# Mutating a minibinder against a Streptomyces PqqD family protein

The target was a PqqD family protein from Streptomyces.

Target sequence: MIRVQATSVAERRLDVRVRNVRGVIRIAVVTEAFDLSETAAFIWRRIDPTLTAADLGAQLAAEYDVPLDEAVADTVEILQEWAVHGAIEITEPS

Starting minibinder: GPFEIKMEYYKDGDVDIILSIGGKKFILYVPKKKKLEIALEFLREKLKKLVSEEEIEEVIEEIIKEFEELIEEAEEEELLQ

Predicted complex (target, then binder):
Amino acid sequence: MIRVQATSVAERRLDVRVRNVRGVIRIAVVTEAFDLSETAAFIWRRIDPTLTAADLGAQLAAEYDVPLDEAVADTVEILQEWAVHGAIEITEPS
Amino acid sequence: GPFEIKMEYYKDGDVDIILSIGGKKFILYVPKKKKLEIALEFLREKLKKLVSEEEIEEVIEEIIKEFEELIEEAEEEELLQ
């Protein structure tokens, strides 16, 4: 079972199809696709092997002027969903 | 109960099928005009907990019908090019 934490680092999988559908990012994995909300799209575009979920959440908090702890929790939840559906891979710093 | 289907065909042959049913939205991804059956099997499993088997069959039959019409129309357009 994959468990995303604030310390987790995400990488987008290479086999994910990404398409802009009338301004909405749609990602597709195997036989399912998902339209990304504005905040999910913000996170998706900023996934980077040097950034933890907490780092991404901090960027989300700054961009949307929301509490840091809420932004980090939202980021972890979004990354958890993507990991479960196979859109990203998760690693922890050792 | 009522459901709605939208299909989006792309130049590269990919099709996205958007199903709205029971207050939920599902998007099926059918790459490169490949057969629909794999996507439908996943959909059946997701729908088992949401709607009756009779309604599942209605949805599946309508998706197949609309998909076949979409592919036929796309193939006719290619021949006219």

Every structure and binding effect described here was predicted by computation, not measured.

## Round 1: E54K

E54K, a charge reversal in the binder's second helix, left predicted affinity essentially unchanged. Neither glutamate nor lysine made lasting contact with the target, which probably explains why the charge mattered so little. The starting design remained the running best.

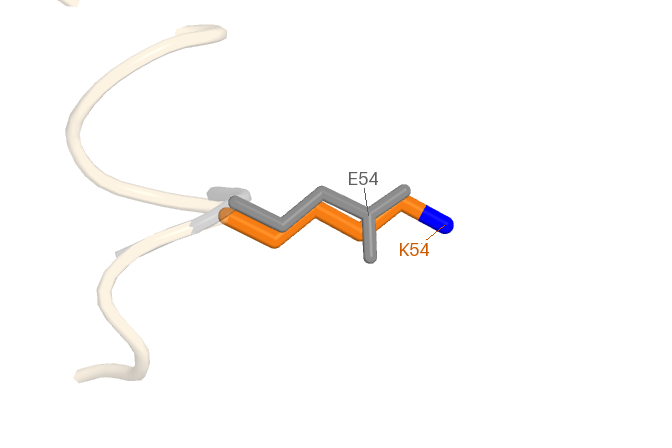
E54K, with no target residue near enough to draw; close-ups show the old side chain in gray, the new one in orange and target residues in blue. Here and below, any dashes link polar atoms that lie close in one sampled model; the text goes by what most predictions agree on, which may be fewer bonds.

## Round 2: D16S + L28I + Y29F

With D16S in the second strand and L28I + Y29F in the third, the binder was predicted to bind far more weakly. No reliable bound structure emerged, and the mutations were dropped.

Binder Asp16 had formed salt bridges with target Arg17 and Arg26, which neutral serine could not reproduce. Binder Tyr29 had rested against target Arg17, Ala28 and Thr31, with a backbone hydrogen bond to Thr31, while binder Leu28 only grazed Thr31. The lost charge, the missing tyrosine hydroxyl or the altered branching at position 28 could each have contributed.

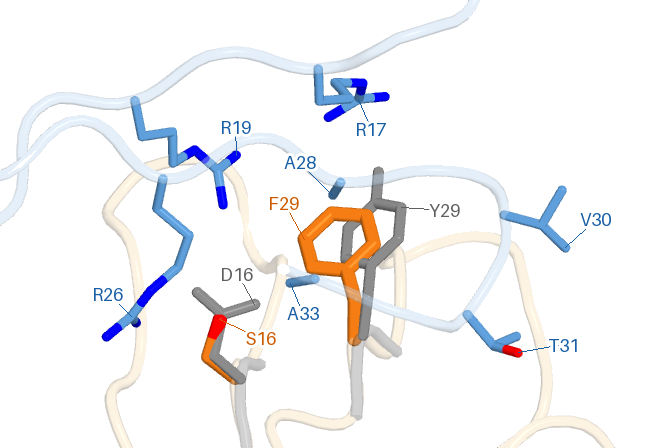
Y29F and D16S, with target residues including Arg17, Arg26, Ala28 and Thr31.

## Round 3: E8M

Predicted affinity fell sharply with E8M, in the first strand, and the mutation was discarded. Binder Glu8 had made salt bridges with target Arg22 and Arg26, whereas the methionine variant could not be placed on the target with confidence. Methionine has a similar reach but no charge, suggesting that the carboxylate was what these arginines needed.

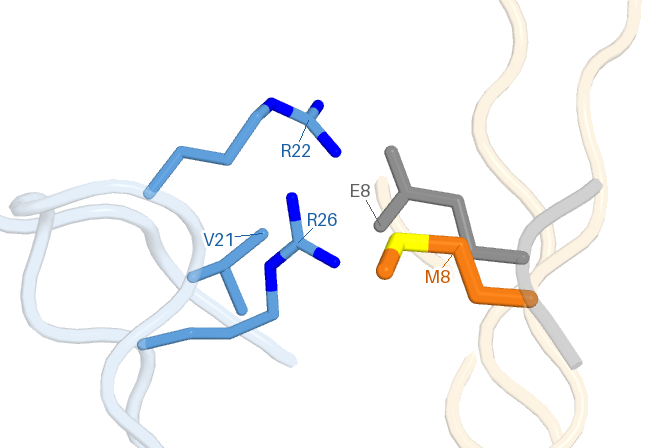
E8M beside target Val21, Arg22 and Arg26.

## Round 4: F42N

F42N, in the first helix, was computed to be favorable and became the running best. Binder Phe42 had leaned on target Thr31, and the asparagine lay against target Glu32 instead. A small polar amide may have suited the neighborhood of a charged glutamate better than a bulky hydrophobic ring did.

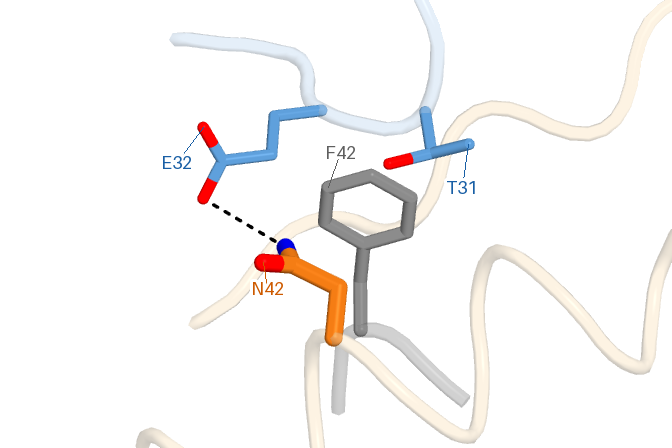
F42N with target Thr31 and Glu32.

## Round 5: K35M

The variant carrying K35M, also in the first helix, was inferior by the score and was not kept. Binder Lys35 had no persistent target contact. The methionine brushed target Thr31, and binder Tyr29 picked up packing against target Arg17. These small gains did not explain the predicted loss.

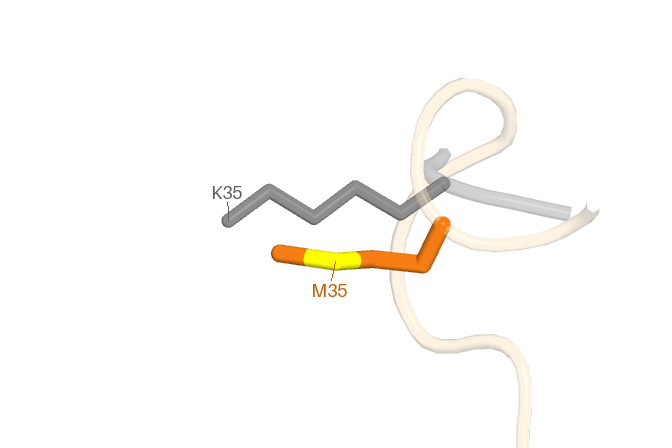
K35M, with no target residue close enough to be drawn.

## Round 6: S20G + K32S + I38L

S20G in the second strand, K32S in a loop and I38L in the first helix were together computed to be neutral, so the running best stood.

Binder position 20 stayed out of contact, and Leu38 sat against target Thr31 as Ile38 had. Serine at binder position 32 removed a positive charge from near target Arg17. That arginine gained a salt bridge with binder Asp16 and packing from binder Tyr29, but lost its bridge to binder Asp12. Any relief of repulsion may have been offset by this exchange or by the other mutations.

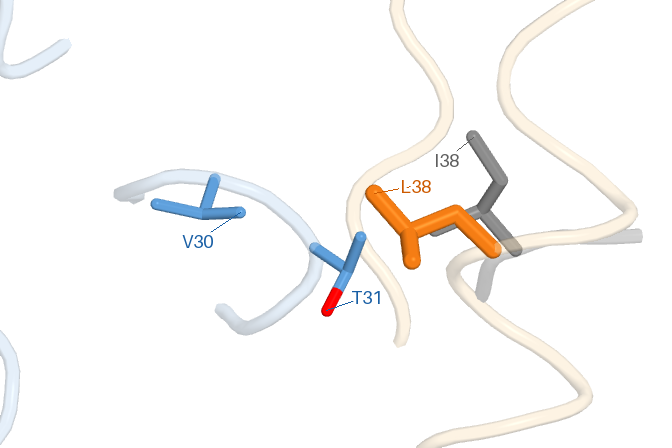
I38L next to target Val30 and Thr31.

## Round 7: G1Q + D14E + I18V

Predicted affinity held steady when G1Q, at the N-terminus, was combined with D14E + I18V in the second strand. The set was not carried forward.

Binder position 1 remained clear of the target, and Val18, like Ile18, only skimmed target Arg26. Binder Glu14 preserved the aspartate's salt bridges to target Arg17 and Arg19. Arg19 lost its bridge to binder Asp12 but gained one, along with packing, from binder Asp16. The acidic side chains appeared to trade partners without net benefit.

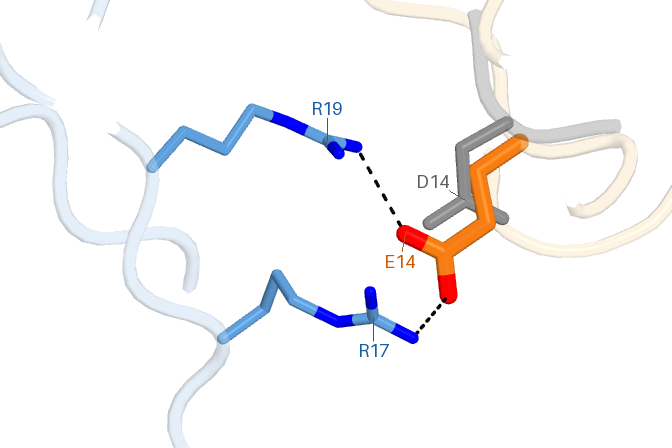
D14E from the combined variant, with target Arg17 and Arg19.

## Round 8: D14E

On its own, D14E was predicted to bind about as tightly as the running best, which kept Asp14. The glutamate again paired with target Arg17 and Arg19, and binder Tyr29 gained contact with Arg17. Arginine side chains are long and flexible, so they could plausibly accommodate a carboxylate held one methylene farther from the backbone.

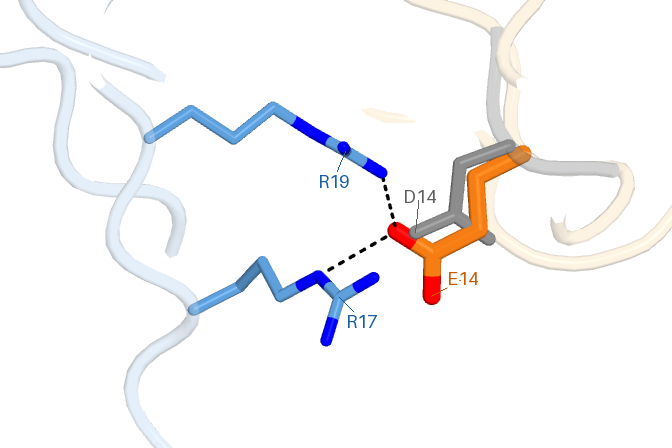
D14E alone, with target Arg17 and Arg19.

## Round 9: Y10K

Y10K, in the first strand, was computed to be strongly unfavorable and was set aside. Binder Tyr10 had lain against target Arg19, and with lysine there was no trustworthy model of the complex. An aromatic ring can pack along an arginine and interact with its positive charge. Lysine removed that surface and probably brought a repelling charge to an arginine-rich patch.

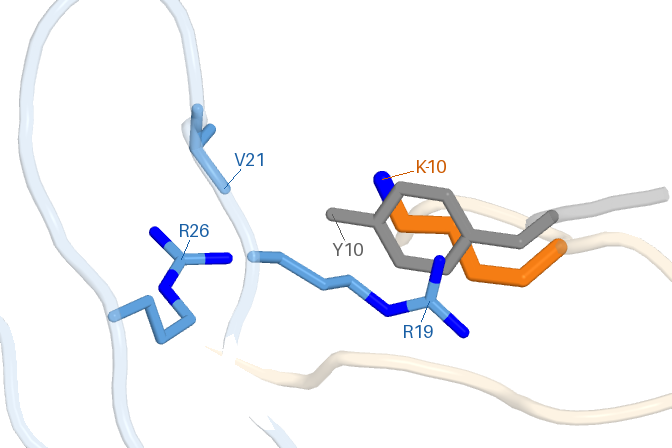
The Y10K variant laid onto the earlier design's pose, with target Arg19, Val21 and Arg26.

## Round 10: Y10F + D16F + I18V

With Y10F in the first strand and D16F + I18V in the second, the binder was predicted to bind more tightly. All three mutations passed into the new running best.

Binder Phe10 kept the tyrosine's contact with target Arg19 and also reached target Val21. Binder Phe16 gave up the aspartate's salt bridge with target Arg26 and instead packed against target Arg19, Arg26 and Ala33. Binder Val18 stayed at the fringe of Arg26. Elsewhere, binder Ile27 gained contact with target Asp35, and binder Tyr29 with target Arg17.

Arginine has a hydrocarbon stem and a flat charged tip, both of which can lie against a ring. The phenylalanines may therefore have formed a shared packing surface over the target's arginines and small nonpolar residues. None of the three mutations was tried alone, so the credit belonged to the set.

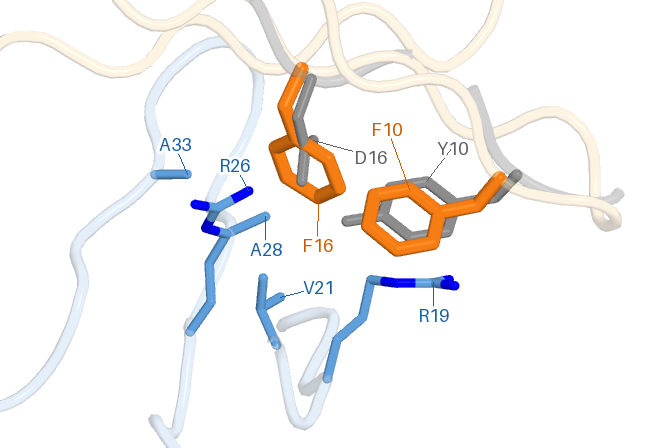
D16F and Y10F among target Arg19, Val21, Arg26, Ala28 and Ala33.

## Round 11: F10I

F10I, in the first strand, produced a large drop in predicted affinity, and Phe10 stayed. Where the ring had covered target Arg19 and Val21, isoleucine made only glancing contact with Arg19. Binder Asp12 also lost its salt bridge to that arginine, and binder Ile27 lost contact with target Asp35.

Since tyrosine and phenylalanine were both accommodated here while lysine and isoleucine were not, the position seemed to need the reach and flat face of an aromatic ring. Hydrophobicity alone was apparently insufficient.

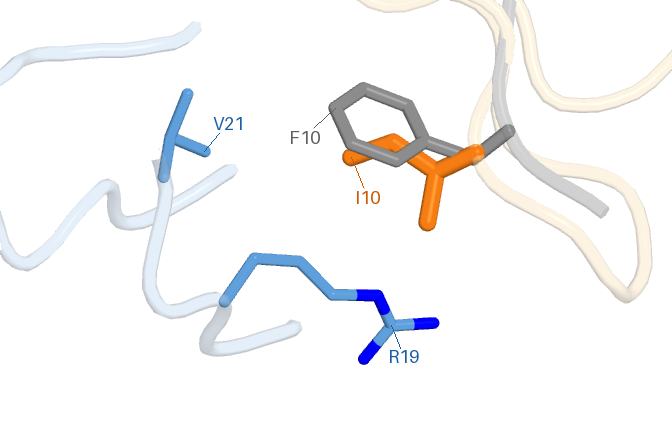
F10I with target Arg19 and Val21.

## Round 12: A39V

The first-helix mutation A39V was predicted to bind more weakly than the running best and was rejected. Valine still touched target Thr31, as alanine had, but binder Ile38 came away from Thr31 and binder Asn42 from target Glu32. The salt bridge between binder Lys25 and target Asp35 also disappeared. The extra bulk may have acted as a wedge, preserving its own contact while pushing other parts of the interface apart.

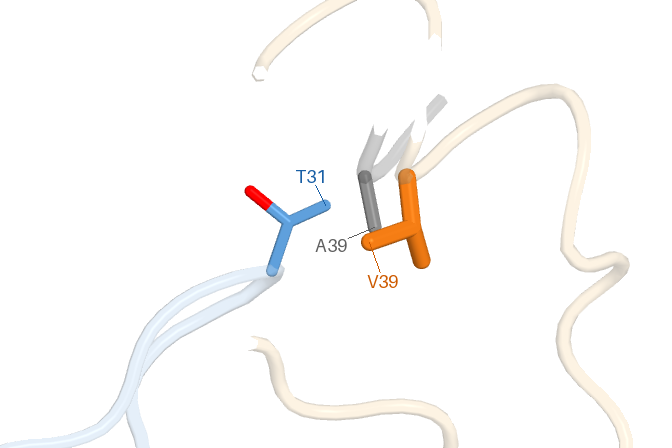
A39V beside target Thr31.

## Round 13: K6Y + Y29L + N42R

The combination of K6Y in the first strand, Y29L in the third and N42R in the first helix was far inferior by the score. Its placement on the target was uncertain, and it was not retained.

Binder Lys6 had been close to the like charge of target Arg22, so removing it might have helped. However, leucine took away the ring that binder Tyr29 had laid on target Arg17, Ala28 and Thr31, and a long arginine replaced the compact binder Asn42 beside target Glu32. The individual effects could not be separated.

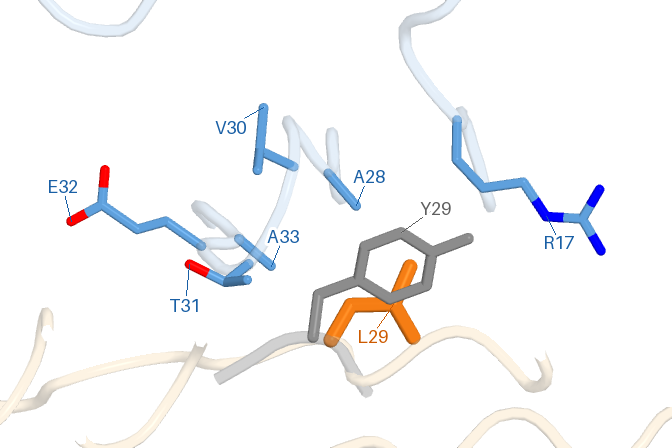
Y29L, with the variant laid onto the earlier design's pose, near target residues including Arg17, Ala28 and Thr31.

## Round 14: I27W

Predicted affinity fell steeply with I27W, in the third strand, so Ile27 was kept. The isoleucine had nestled against target Arg26, Ala33 and Asp35, and its backbone was hydrogen-bonded to that of Ala33. The tryptophan variant yielded no dependable binding arrangement. Its much larger side chain probably did not fit where the two backbones had to approach closely enough to pair.

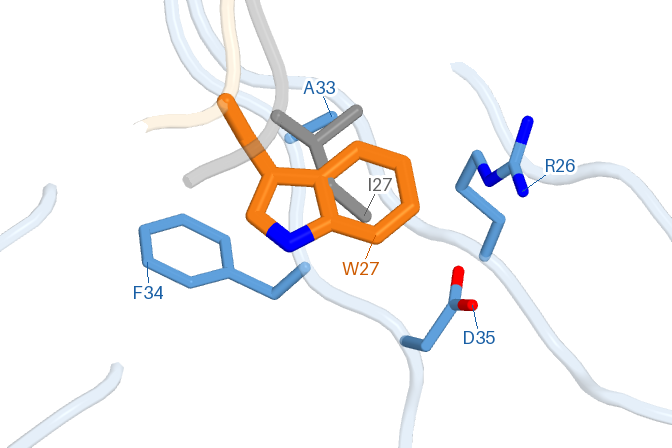
I27W with target Arg26, Ala33, Phe34 and Asp35.

## Round 15: F16Y + K25M + I27V

F16Y in the second strand, joined by K25M + I27V in the third, was computed to be highly unfavorable. The bound structure could not be settled, and the running best was unchanged.

Tyrosine added a hydroxyl where binder Phe16 had packed among target Arg19, Arg26 and Ala33. Methionine removed the charge with which binder Lys25 had paired with target Asp35, and valine shortened binder Ile27 beside target Arg26, Ala33 and Asp35. Each change was modest in size, but all affected one region, and any or all could have been responsible.

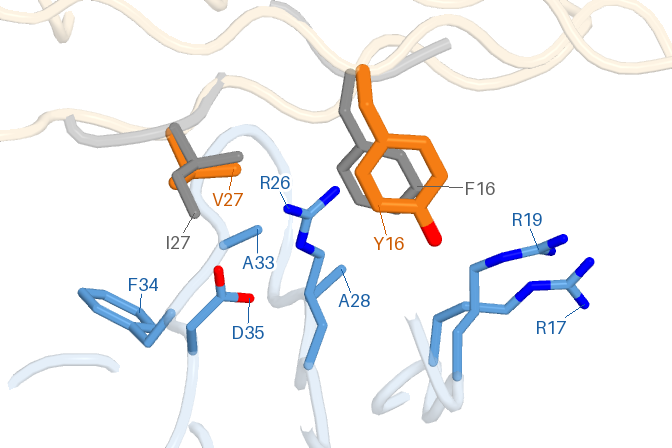
I27V and F16Y, with the variant laid onto the earlier design's pose, near target residues including Arg19, Arg26, Ala33 and Asp35.

## Round 16: D14Y

With D14Y, in the second strand, the binder was predicted to bind much more weakly, and the mutation was dropped. Binder Asp14 had bridged to target Arg17 and Arg19, and the tyrosine variant gave no convincing complex. Rings had been accommodated beside Arg19 at binder positions 10 and 16, but here the lost charge, the added bulk or both seemed too costly.

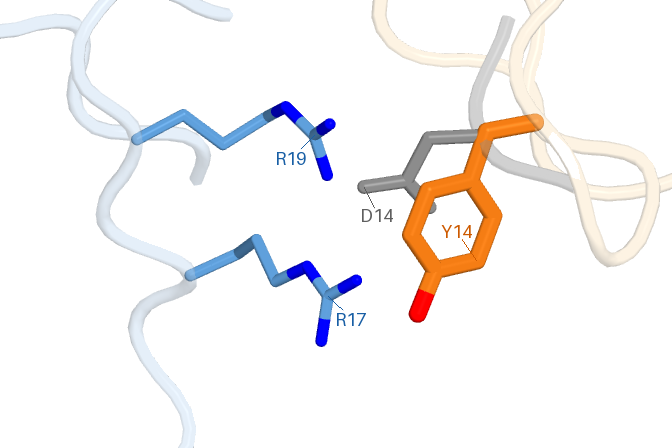
The D14Y variant laid onto the earlier design's pose, with target Arg17 and Arg19.

## Round 17: D14G

D14G, at the same position, also lowered predicted affinity greatly and was not adopted. Glycine had no side chain to offer target Arg17 and Arg19, and the binder's position was again unresolved. Crowding could not explain this result, although glycine may have loosened the strand. With aspartate and glutamate interchangeable, and tyrosine and glycine both strongly disfavored, the simplest inference was that position 14 needed a negative charge.

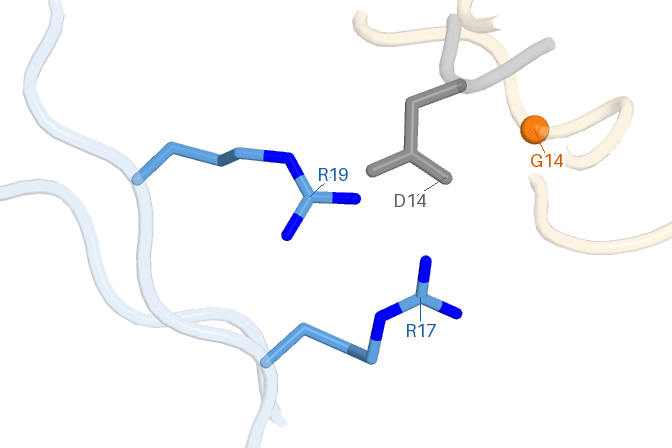
D14G with target Arg17 and Arg19.

## The final design

The overall best was the design from round 10, carrying Y10F + D16F + I18V + F42N. It was predicted to bind far more tightly than the starting design, and its interface was modelled with confidence.

Final sequence: GPFEIKMEYFKDGDVFIVLSIGGKKFILYVPKKKKLEIALENLREKLKKLVSEEEIEEVIEEIIKEFEELIEEAEEEELLQ

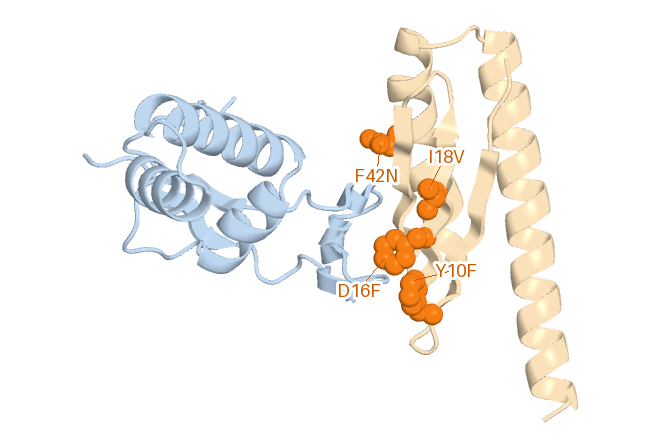
The whole final complex, with the target pale blue, the binder pale orange and side chains that differ from the start as orange spheres.

## What the predictions favored against this target

The predictions favored a mixture of acidic and aromatic side chains against the target's arginines. Binder Glu8 paired with target Arg22 and Arg26, while binder Asp12 and Asp14 paired with target Arg17 and Arg19. Position 14 accepted either acid. Position 10 needed a ring over target Arg19, and phenylalanine there also reached target Val21. Phenylalanine at binder position 16 covered target Arg19, Arg26 and Ala33, though its benefit was seen only in combination.

The binder's third strand paired with the target backbone, Ile27 with target Ala33 and Tyr29 with target Thr31, and binder Lys25 met target Asp35. The results supported keeping the medium-sized hydrophobic Ile27. Tyr29 and Lys25 were the cautious choices, having been replaced only alongside other mutations.

In the first helix, the predictions favored a small alanine at position 39 against target Thr31, with isoleucine or apparently leucine at position 38. Polar Asn42 and positively charged Lys46 faced target Glu32.

The changes to avoid, by these predictions, were loss of the acid at binder position 8 or 14, loss of the ring at position 10, extra bulk at position 27 or 39 and, for unclear reasons, methionine at position 35.